# A nanobody against a Sulfitobacter STAS domain

A phenylalanine on one helix of the target, a STAS domain-containing protein from Sulfitobacter, lay among the aromatic side chains of the starting nanobody. Nothing was measured in a laboratory: structures and outcomes alike were computed predictions.

Target sequence: MTCKIMLSDRLHSGKADDLIRLLAQKSGQDITIDGLKVLSVGARAAEILLRFQRFCLSSGHVFQIEASPDFVDDLRLMGMAEALLGGEQPL

Starting nanobody: QVQLVESGGGLVQAGGSLRLSCAASGFTERILQMAWYRQAPGKEREWVAAILTDDGSTRYADSVKGRFTISRDNAKNTVYLQMNSLKPEDTAVYYCNVMASDSDGSLYFYWGQGTQVTVSA

Co-folded model of the target and the binder:
Amino acid sequence: MTCKIMLSDRLHSGKADDLIRLLAQKSGQDITIDGLKVLSVGARAAEILLRFQRFCLSSGHVFQIEASPDFVDDLRLMGMAEALLGGEQPL
Amino acid sequence: QVQLVESGGGLVQAGGSLRLSCAASGFTERILQMAWYRQAPGKEREWVAAILTDDGSTRYADSVKGRFTISRDNAKNTVYLQMNSLKPEDTAVYYCNVMASDSDGSLYFYWGQGTQVTVSA
Repeated sequence: MTCKIMLSDRLHSGKADDLIRLLAQKSGQDITIDGLKVLSVGARAAEILLRFQRFCLSSGHVFQIEASPDFVDDLRLMGMAEALLGGEQPL
Repeated sequence: QVQLVESGGGLVQAGGSLRLSCAASGFTERILQMAWYRQAPGKEREWVAAILTDDGSTRYADSVKGRFTISRDNAKNTVYLQMNSLKPEDTAVYYCNVMASDSDGSLYFYWGQGTQVTVSA
């Protein structure tokens, strides 16, 4: 059962609570994040995604992000692109 | 100090019932979701049920729908799993899980120590 979660175009700190609630509603499943429309992402939102990914993997679920070029660029600037977008082994 | 304490596990015959409890204490963070997971010997941990604290909505794994009910007592900060019509394949260690956030918006996950449920044929 793979659940797809649509991200908004701008994921700055003001959206952190909304992102957390969206992820909580879908926890316990294999997750694909649809980030193809993302124009920018802030550090807090990226950290939320990283912590949620680690939880998904540790609880036996798949976590993947389909990222736009702008999303990838922001993650690279924060040093998070490999962790969030790469084919890492399960934790 | 955050603590999650599960109780209510035990040995029961197939078709029987058990009620699990998980008491949550010591949280300074806002609890967002309380959930039950289980792990049978030789298998990966699997999600069973969850309840969201803001609106009380519940979700269940397909394997337990109609048999298990998750509920929450806000006054005691306690989550329950009522397990009816138990089957031998429900045999597992059941874990309480809490998803919480702090005032900075950071996300945290907490696990209990687990309680054994054994369902005999």

That residue, target Phe55, met binder Tyr37, Asn97, Phe109 and Trp111. The site extended over a second target helix, bearing Ile20 and Ala24, and the loop around Ser27. Numbering is sequential along each chain and follows no antibody scheme. All edits were in the binder, and each step was built on and compared with the running best.

## CDR3 and CDR2 against the helices

Step 1 changed aspartate 104 to threonine in CDR3, where the backbone hydrogen-bonded to target Arg44. The edit had a neutral influence on predicted binding and was not kept. The bond persisted, as might be expected of a contact that needs no particular side chain.

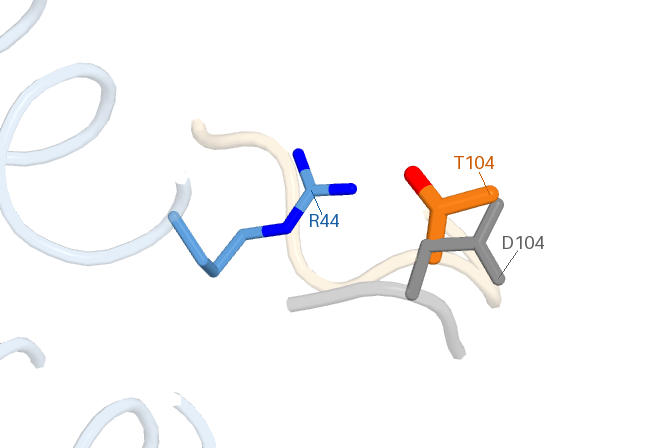
Aspartate 104 to threonine beside target Arg44, with the old side chain gray, the new one orange and target residues blue. These views use one predicted model apiece and draw its polar contacts as dashes; some don't hold up in repeat predictions, and the text doesn't count them.

Step 2 changed leucine 52 to phenylalanine in CDR2 and phenylalanine 109 to leucine in CDR3. Leu52 had rested on target Ala24, and Phe109 on target Phe52 and Phe55. For predicted binding, the pair was neutral and was set aside. The new ring reached target Arg21, Ala24 and Gln25, while Leu109 retained only Phe55, so gain and loss may have cancelled.

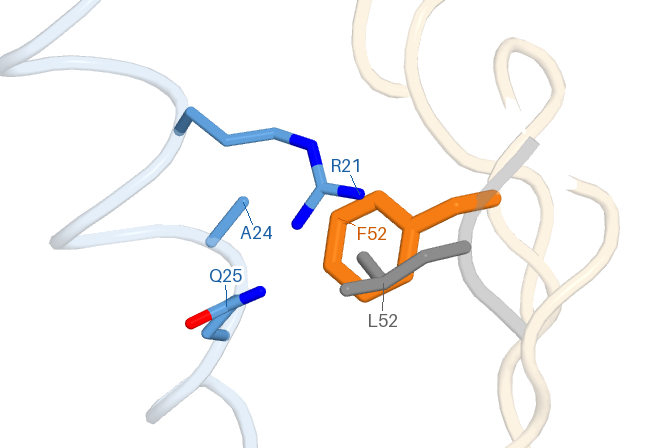
Leucine 52 to phenylalanine, with target Arg21, Ala24 and Gln25.

Step 3 changed serine 106 to arginine at a CDR3 position that had grazed target Arg51. The change was predicted to be neutral for binding and was not retained. Arg106 formed a salt bridge with target Glu47 but also lay against the positive Arg51, whose repulsion may have offset the attraction.

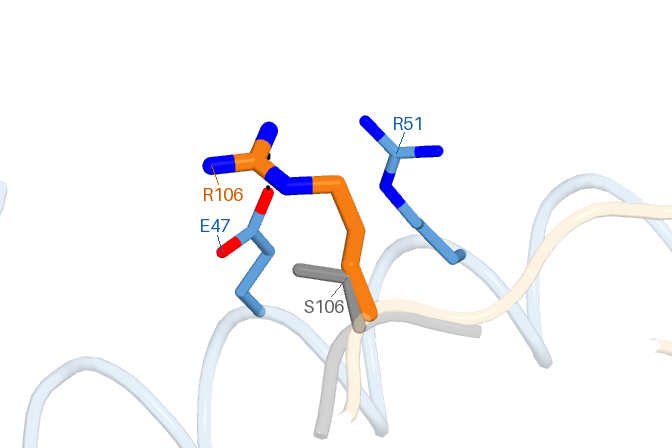
Serine 106 to arginine, with target Glu47 and Arg51.

Step 4 changed tyrosine 108 to glycine, removing a CDR3 ring that had only brushed target Arg51. The edit neither favored nor disfavored modelled binding, and the starting design remained the running best. Gly108 made no stable contact, while its neighbors Leu107 and Phe109 settled against Arg51. The ring apparently contributed little.

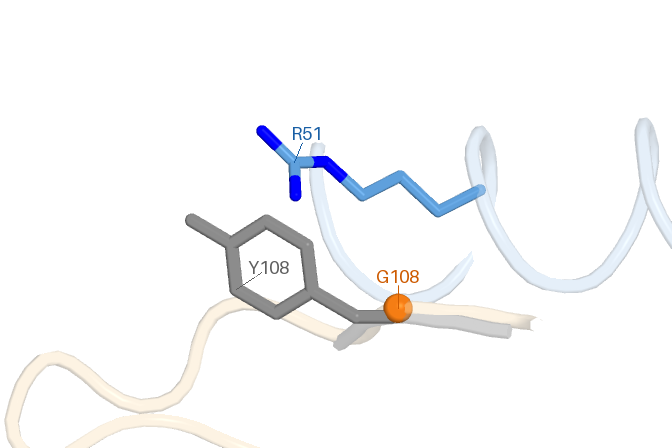
Tyrosine 108 to glycine, near target Arg51.

## The rim around target Ser27

Step 5 changed arginine 59 to isoleucine in CDR2. The arginine had hydrogen-bonded to target Ser27 and the backbone of Ala24, Gln25 and Ser27, and had lain against Gln25 and Lys26. For predicted binding, the edit was detrimental and was rejected. Ile59 kept only the packing on Gln25. Backbone carbonyls at a helix end are good hydrogen-bond acceptors, and isoleucine presumably failed because it had nothing to donate.

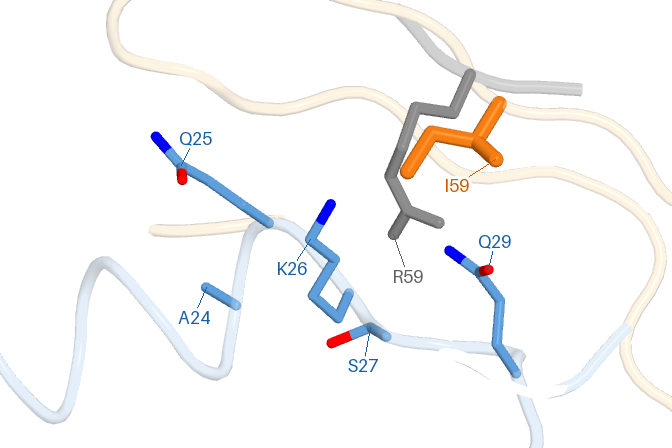
Arginine 59 to isoleucine, with target Ala24 through Ser27 and Gln29.

Step 6 changed glutamine 33 to isoleucine in CDR1, where the amide had hydrogen-bonded to target Ser27. The change severely hurt predicted binding and was discarded. No reliable complex was obtained, so the cause was uncertain, although a branched, nonpolar side chain may have fitted poorly against this polar rim.

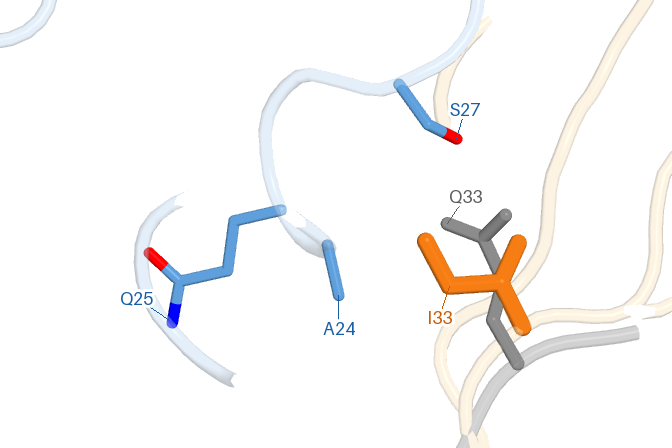
Glutamine 33 to isoleucine, with target Ala24, Gln25 and Ser27.

## The face around target Ile20 and Phe52

Step 7 changed aspartate 54 to asparagine, leucine 107 to tryptophan and phenylalanine 109 to tryptophan. Asp54, in CDR2, had grazed target Arg21. Leu107 had contacted target Ile20 and Phe52, with a backbone hydrogen bond to Arg51, and Phe109 had rested on Phe52 and Phe55. Together the edits strongly disfavored predicted binding and were dropped. The binder could not be placed with confidence. The bulky indoles may have crowded the interface, but no edit was tested alone.

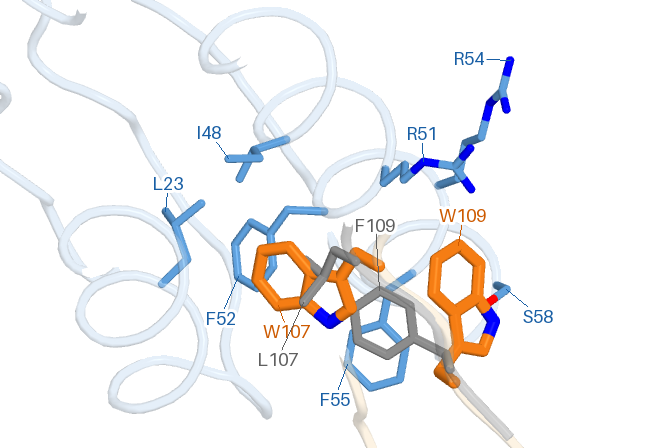
Leucine 107 and phenylalanine 109, each to tryptophan, with target residues including Ile48, Arg51, Phe52 and Phe55.

Step 8 changed glycine 105 to proline at a CDR3 position in marginal contact with target Ile20, Arg44 and Ile48. For predicted binding, the edit was beneficial, and the variant became the running best. Pro105 sat against target Ala16, Asp17 and Ile20, and binder Ser106 gained a hydrogen bond to Arg51, although Arg59 lost some contact. Proline probably supplied nonpolar surface while stiffening the loop.

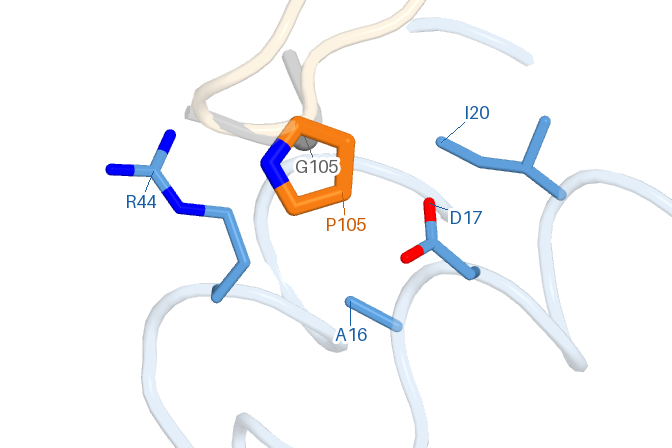
Glycine 105 to proline, with target Ala16, Asp17, Ile20 and Arg44.

Step 9 changed leucine 52 to glutamate, serine 101 to isoleucine and aspartate 104 to valine. Leu52 had rested on target Ala24 and Gln25, Ser101 in CDR3 had met Ile20, and Asp104 had only skimmed Arg44. The combined change helped predicted binding and was carried forward. Ile101 stayed on Ile20, Val104 packed against Arg44, and Glu52 largely withdrew. Binder Gln33 also gained a bond to the target Ala24 backbone. Added nonpolar surface in CDR3 was a plausible cause, though the contributions could not be separated.

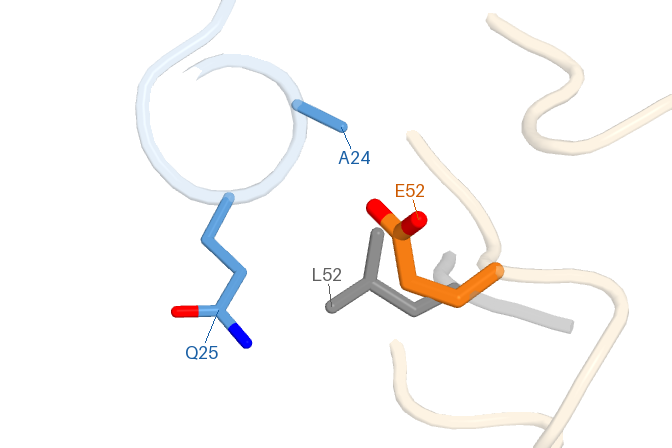
Leucine 52 to glutamate, with target Ala24 and Gln25.

## The surroundings of target Ala24

Step 10 changed arginine 59 to methionine. The arginine was then hydrogen-bonded to target Ser27 and the backbone of Gln25 and Ser27. The edit strongly disfavored predicted binding and was rejected. Met59 scarcely reached Gln25. Since both branched and flexible nonpolar replacements fared worse, the arginine's polar head seemed to be what mattered.

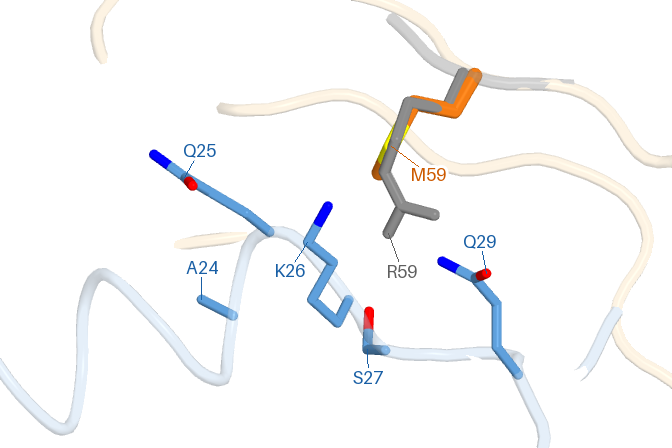
Arginine 59 to methionine, with target Ala24 through Ser27 and Gln29.

Step 11 changed methionine 99 to tyrosine, valine 104 to glycine and proline 105 to glycine, all in CDR3. These residues had rested, respectively, on target Ala24, on Arg44, and on Ala16 and Ile20. For predicted binding, the set was highly detrimental and was discarded. Tyr99 hydrogen-bonded to the backbone of target Ile20 and Ala24 and reached Phe52, but the glycines made only glancing contact. Lost packing and a looser loop may have outweighed the new bonds.

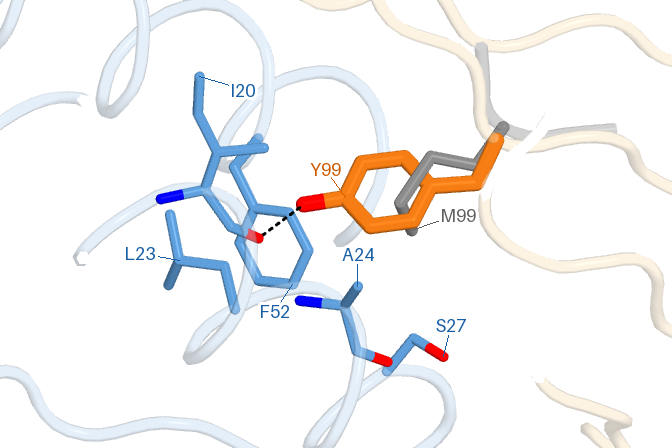
Methionine 99 to tyrosine, with target Ile20, Leu23, Ala24, Ser27 and Phe52.

## CDR3 along the helix bearing target Phe55

Step 12 changed serine 106 to leucine and phenylalanine 109 to tyrosine. The serine had brushed target Arg44 and Glu47, and the ring had lain on Phe52 and Phe55. The double change helped predicted binding and gave a new running best. Leu106 lay across target Arg44, Glu47 and Arg51, Tyr109 met Arg54 and Phe55, and binder Met99 reached Phe52 and Phe55. Leucine may have exploited the aliphatic stems of the charged residues without the repulsion that arginine faced, but neither edit was isolated.

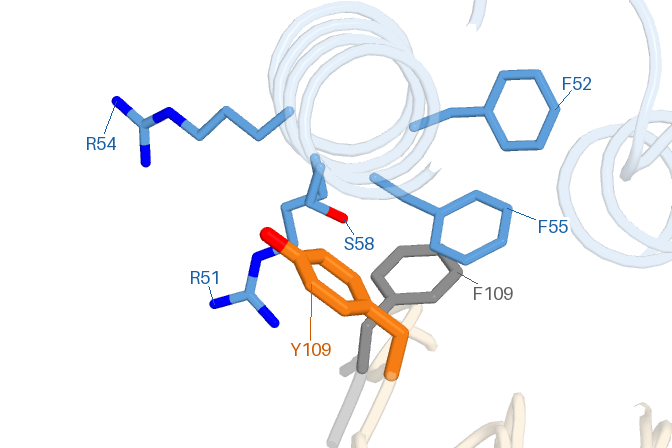
Phenylalanine 109 to tyrosine, with target Arg51, Phe52, Arg54, Phe55 and Ser58.

Step 13 changed leucine 106 to isoleucine, leucine 107 to tyrosine and tyrosine 109 to arginine. The old residues had covered the target helix from Arg44 to Phe55, with Leu107 also reaching Ile20. These edits sharply disfavored predicted binding and were not kept. No dependable pose emerged. Crowding at 107, or a positive charge near target Arg51 and Arg54, could have been responsible.

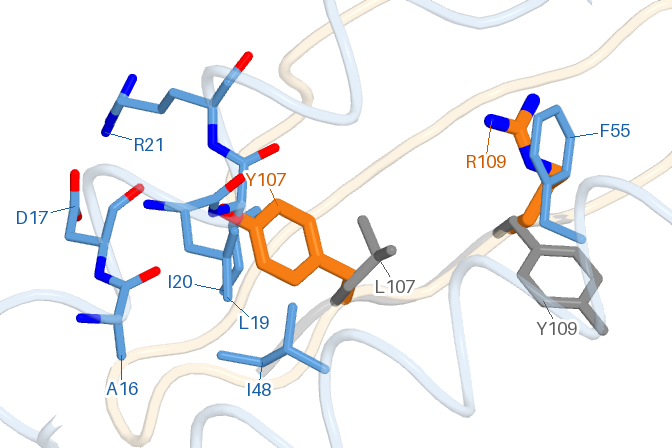
Leucine 107 to tyrosine and tyrosine 109 to arginine, laid onto the earlier design's pose, with target residues including Ile20, Ile48 and Phe55.

Step 14 changed proline 105 to serine and tyrosine 109 to phenylalanine. The proline had contacted target Ala16, Asp17 and Ile20, and the tyrosine Arg54 and Phe55. For predicted binding, the pair was detrimental and was dropped. Ser105 traded its packing for a hydrogen bond to Asp17, Phe109 shifted from Arg54 to Phe52, and binder Met99 left both target phenylalanines. Losing the proline was a likely contributor, given step 8.

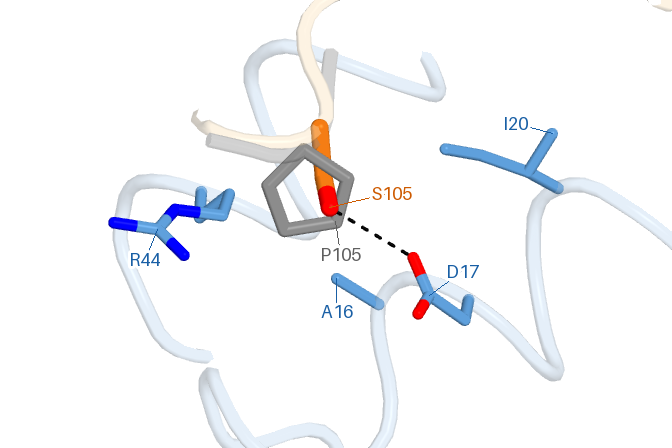
Proline 105 to serine, with target Ala16, Asp17, Ile20 and Arg44.

Step 15 changed valine 104 to threonine, tyrosine 108 to leucine and tyrosine 109 to histidine. Val104 had packed against target Arg44 and bonded to it through the backbone, Tyr108 had grazed Arg51, and Tyr109 had covered Arg54 and Phe55. The change hurt predicted binding and was rejected. Contacts at 104 and 108 persisted, but His109 missed Arg54 and binder Pro105 left target Asp17. The smaller ring at 109 was the likeliest, though unproven, cause.

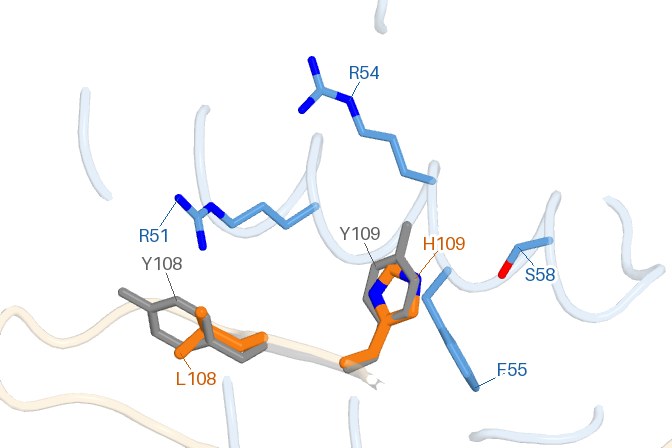
Tyrosine 109 to histidine and tyrosine 108 to leucine, with target Arg51, Arg54, Phe55 and Ser58.

## CDR1 and the contacts of Leu107

Step 16 changed glutamine 33 to asparagine. The glutamine had hydrogen-bonded to target Ser27 and the Ala24 backbone. The edit had a neutral influence on predicted binding and was not adopted. Asn33 kept only the backbone bond. Considered with step 6, this suggested that a polar amide mattered more than the bond to Ser27 itself.

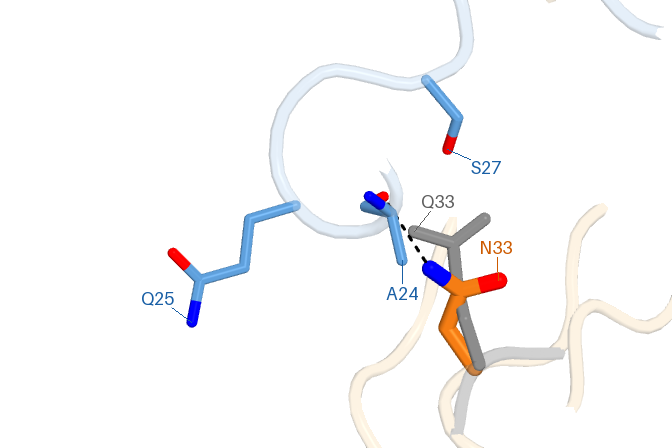
Glutamine 33 to asparagine, with target Ala24, Gln25 and Ser27.

Step 17 changed isoleucine 101 to threonine and leucine 107 to methionine. Ile101 had rested on target Asp17 and Ile20, and Leu107 on Ile20, Arg51 and Phe52. For predicted binding, the pair was detrimental and was discarded. Thr101 hardly met Ile20, while Met107 kept Ile20 and the backbone bond to Arg51 but exchanged Phe52 for Ala24. Poorer coverage of the hydrophobic patch was a reasonable explanation.

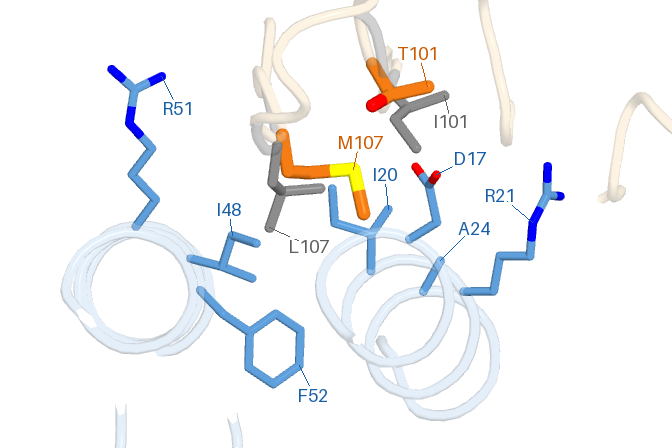
Leucine 107 to methionine and isoleucine 101 to threonine, with target residues including Asp17, Ile20, Ala24 and Phe52.

Step 18 changed arginine 30 to leucine and leucine 32 to arginine in CDR1, along with leucine 107 to alanine. Arg30 had been near the like-charged target Arg21, Leu32 had skimmed Ile20, Arg21 and Ala24, and Leu107 had bridged the helices. The change greatly hurt predicted binding and was rejected. No trustworthy pose was found. Alanine may have left a cavity, and Arg32 may have been repelled by target Arg21.

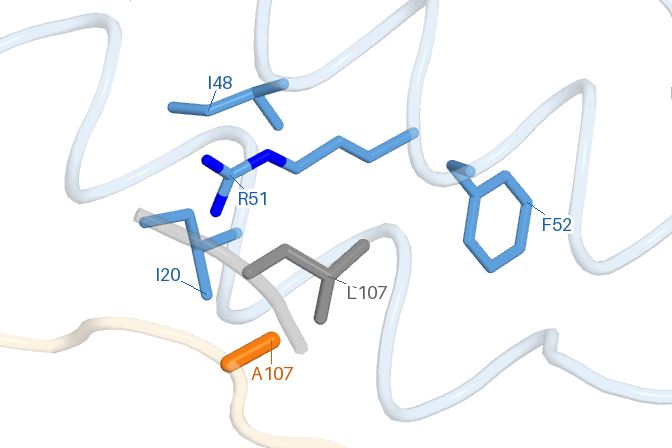
Leucine 107 to alanine, with target Ile20, Ile48, Arg51 and Phe52.

Step 19 changed leucine 107 to phenylalanine and tyrosine 109 to serine. The leucine had contacted target Ile20, Arg51 and Phe52, and the tyrosine Arg54 and Phe55. The edits disfavored predicted binding and were not kept. Phe107 preserved the leucine's contacts and added Phe55, whereas Ser109 touched only Phe55. Losing the ring at 109 may have cost more than the larger residue at 107 returned.

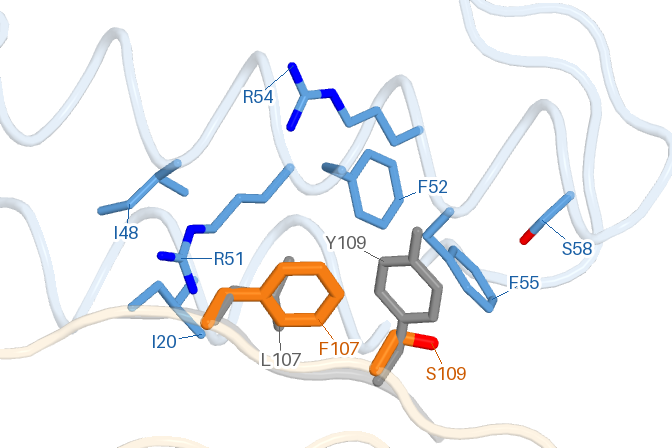
Leucine 107 to phenylalanine and tyrosine 109 to serine, with target residues including Ile20, Phe52, Arg54 and Phe55.

## The interface as a whole

The best design came from step 12 and carried Glu52, Ile101, Val104, Pro105, Leu106 and Tyr109. Its interface was confidently modelled, and its predicted binding was far better than that of the start.

Final nanobody: QVQLVESGGGLVQAGGSLRLSCAASGFTERILQMAWYRQAPGKEREWVAAIETDDGSTRYADSVKGRFTISRDNAKNTVYLQMNSLKPEDTAVYYCNVMAIDSVPLLYYYWGQGTQVTVSA

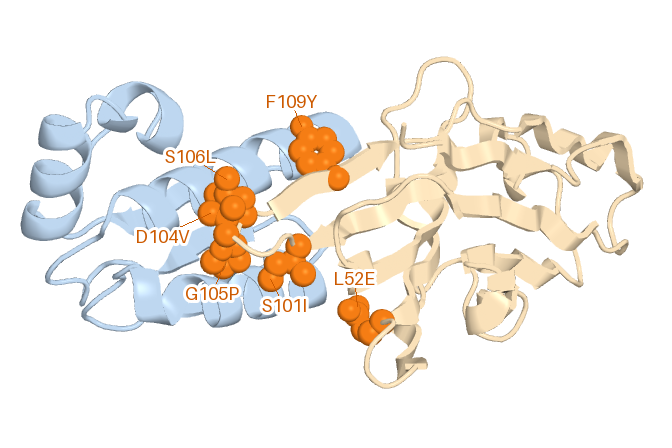
The final complex, with the target pale blue, the binder pale orange and side chains differing from the start as orange spheres.

The predictions favored a firm, largely nonpolar CDR3 spanning both helices. Proline at 105, against target Ala16, Asp17 and Ile20, was the only gain traced to a single edit. Within combinations, they favored isoleucine at 101 on target Ile20, valine at 104 and leucine at 106 on the stems of charged residues, and tyrosine at 109 over target Arg54 and Phe55. Leucine at 107 linked target Ile20 to Phe52, and every variant replacing it fared worse, though always alongside other edits. Framework Tyr37 and Trp111, never varied, also enclosed target Phe55.

At the rim around target Ser27, the predictions favored hydrogen-bond donors: arginine at 59 and an amide at 33. Binder positions 52 and 108 appeared more tolerant. The changes to avoid were nonpolar residues at 33 or 59 and, less certainly, glycines at 104 and 105, very large or very small side chains at 107, and small or positively charged ones at 109.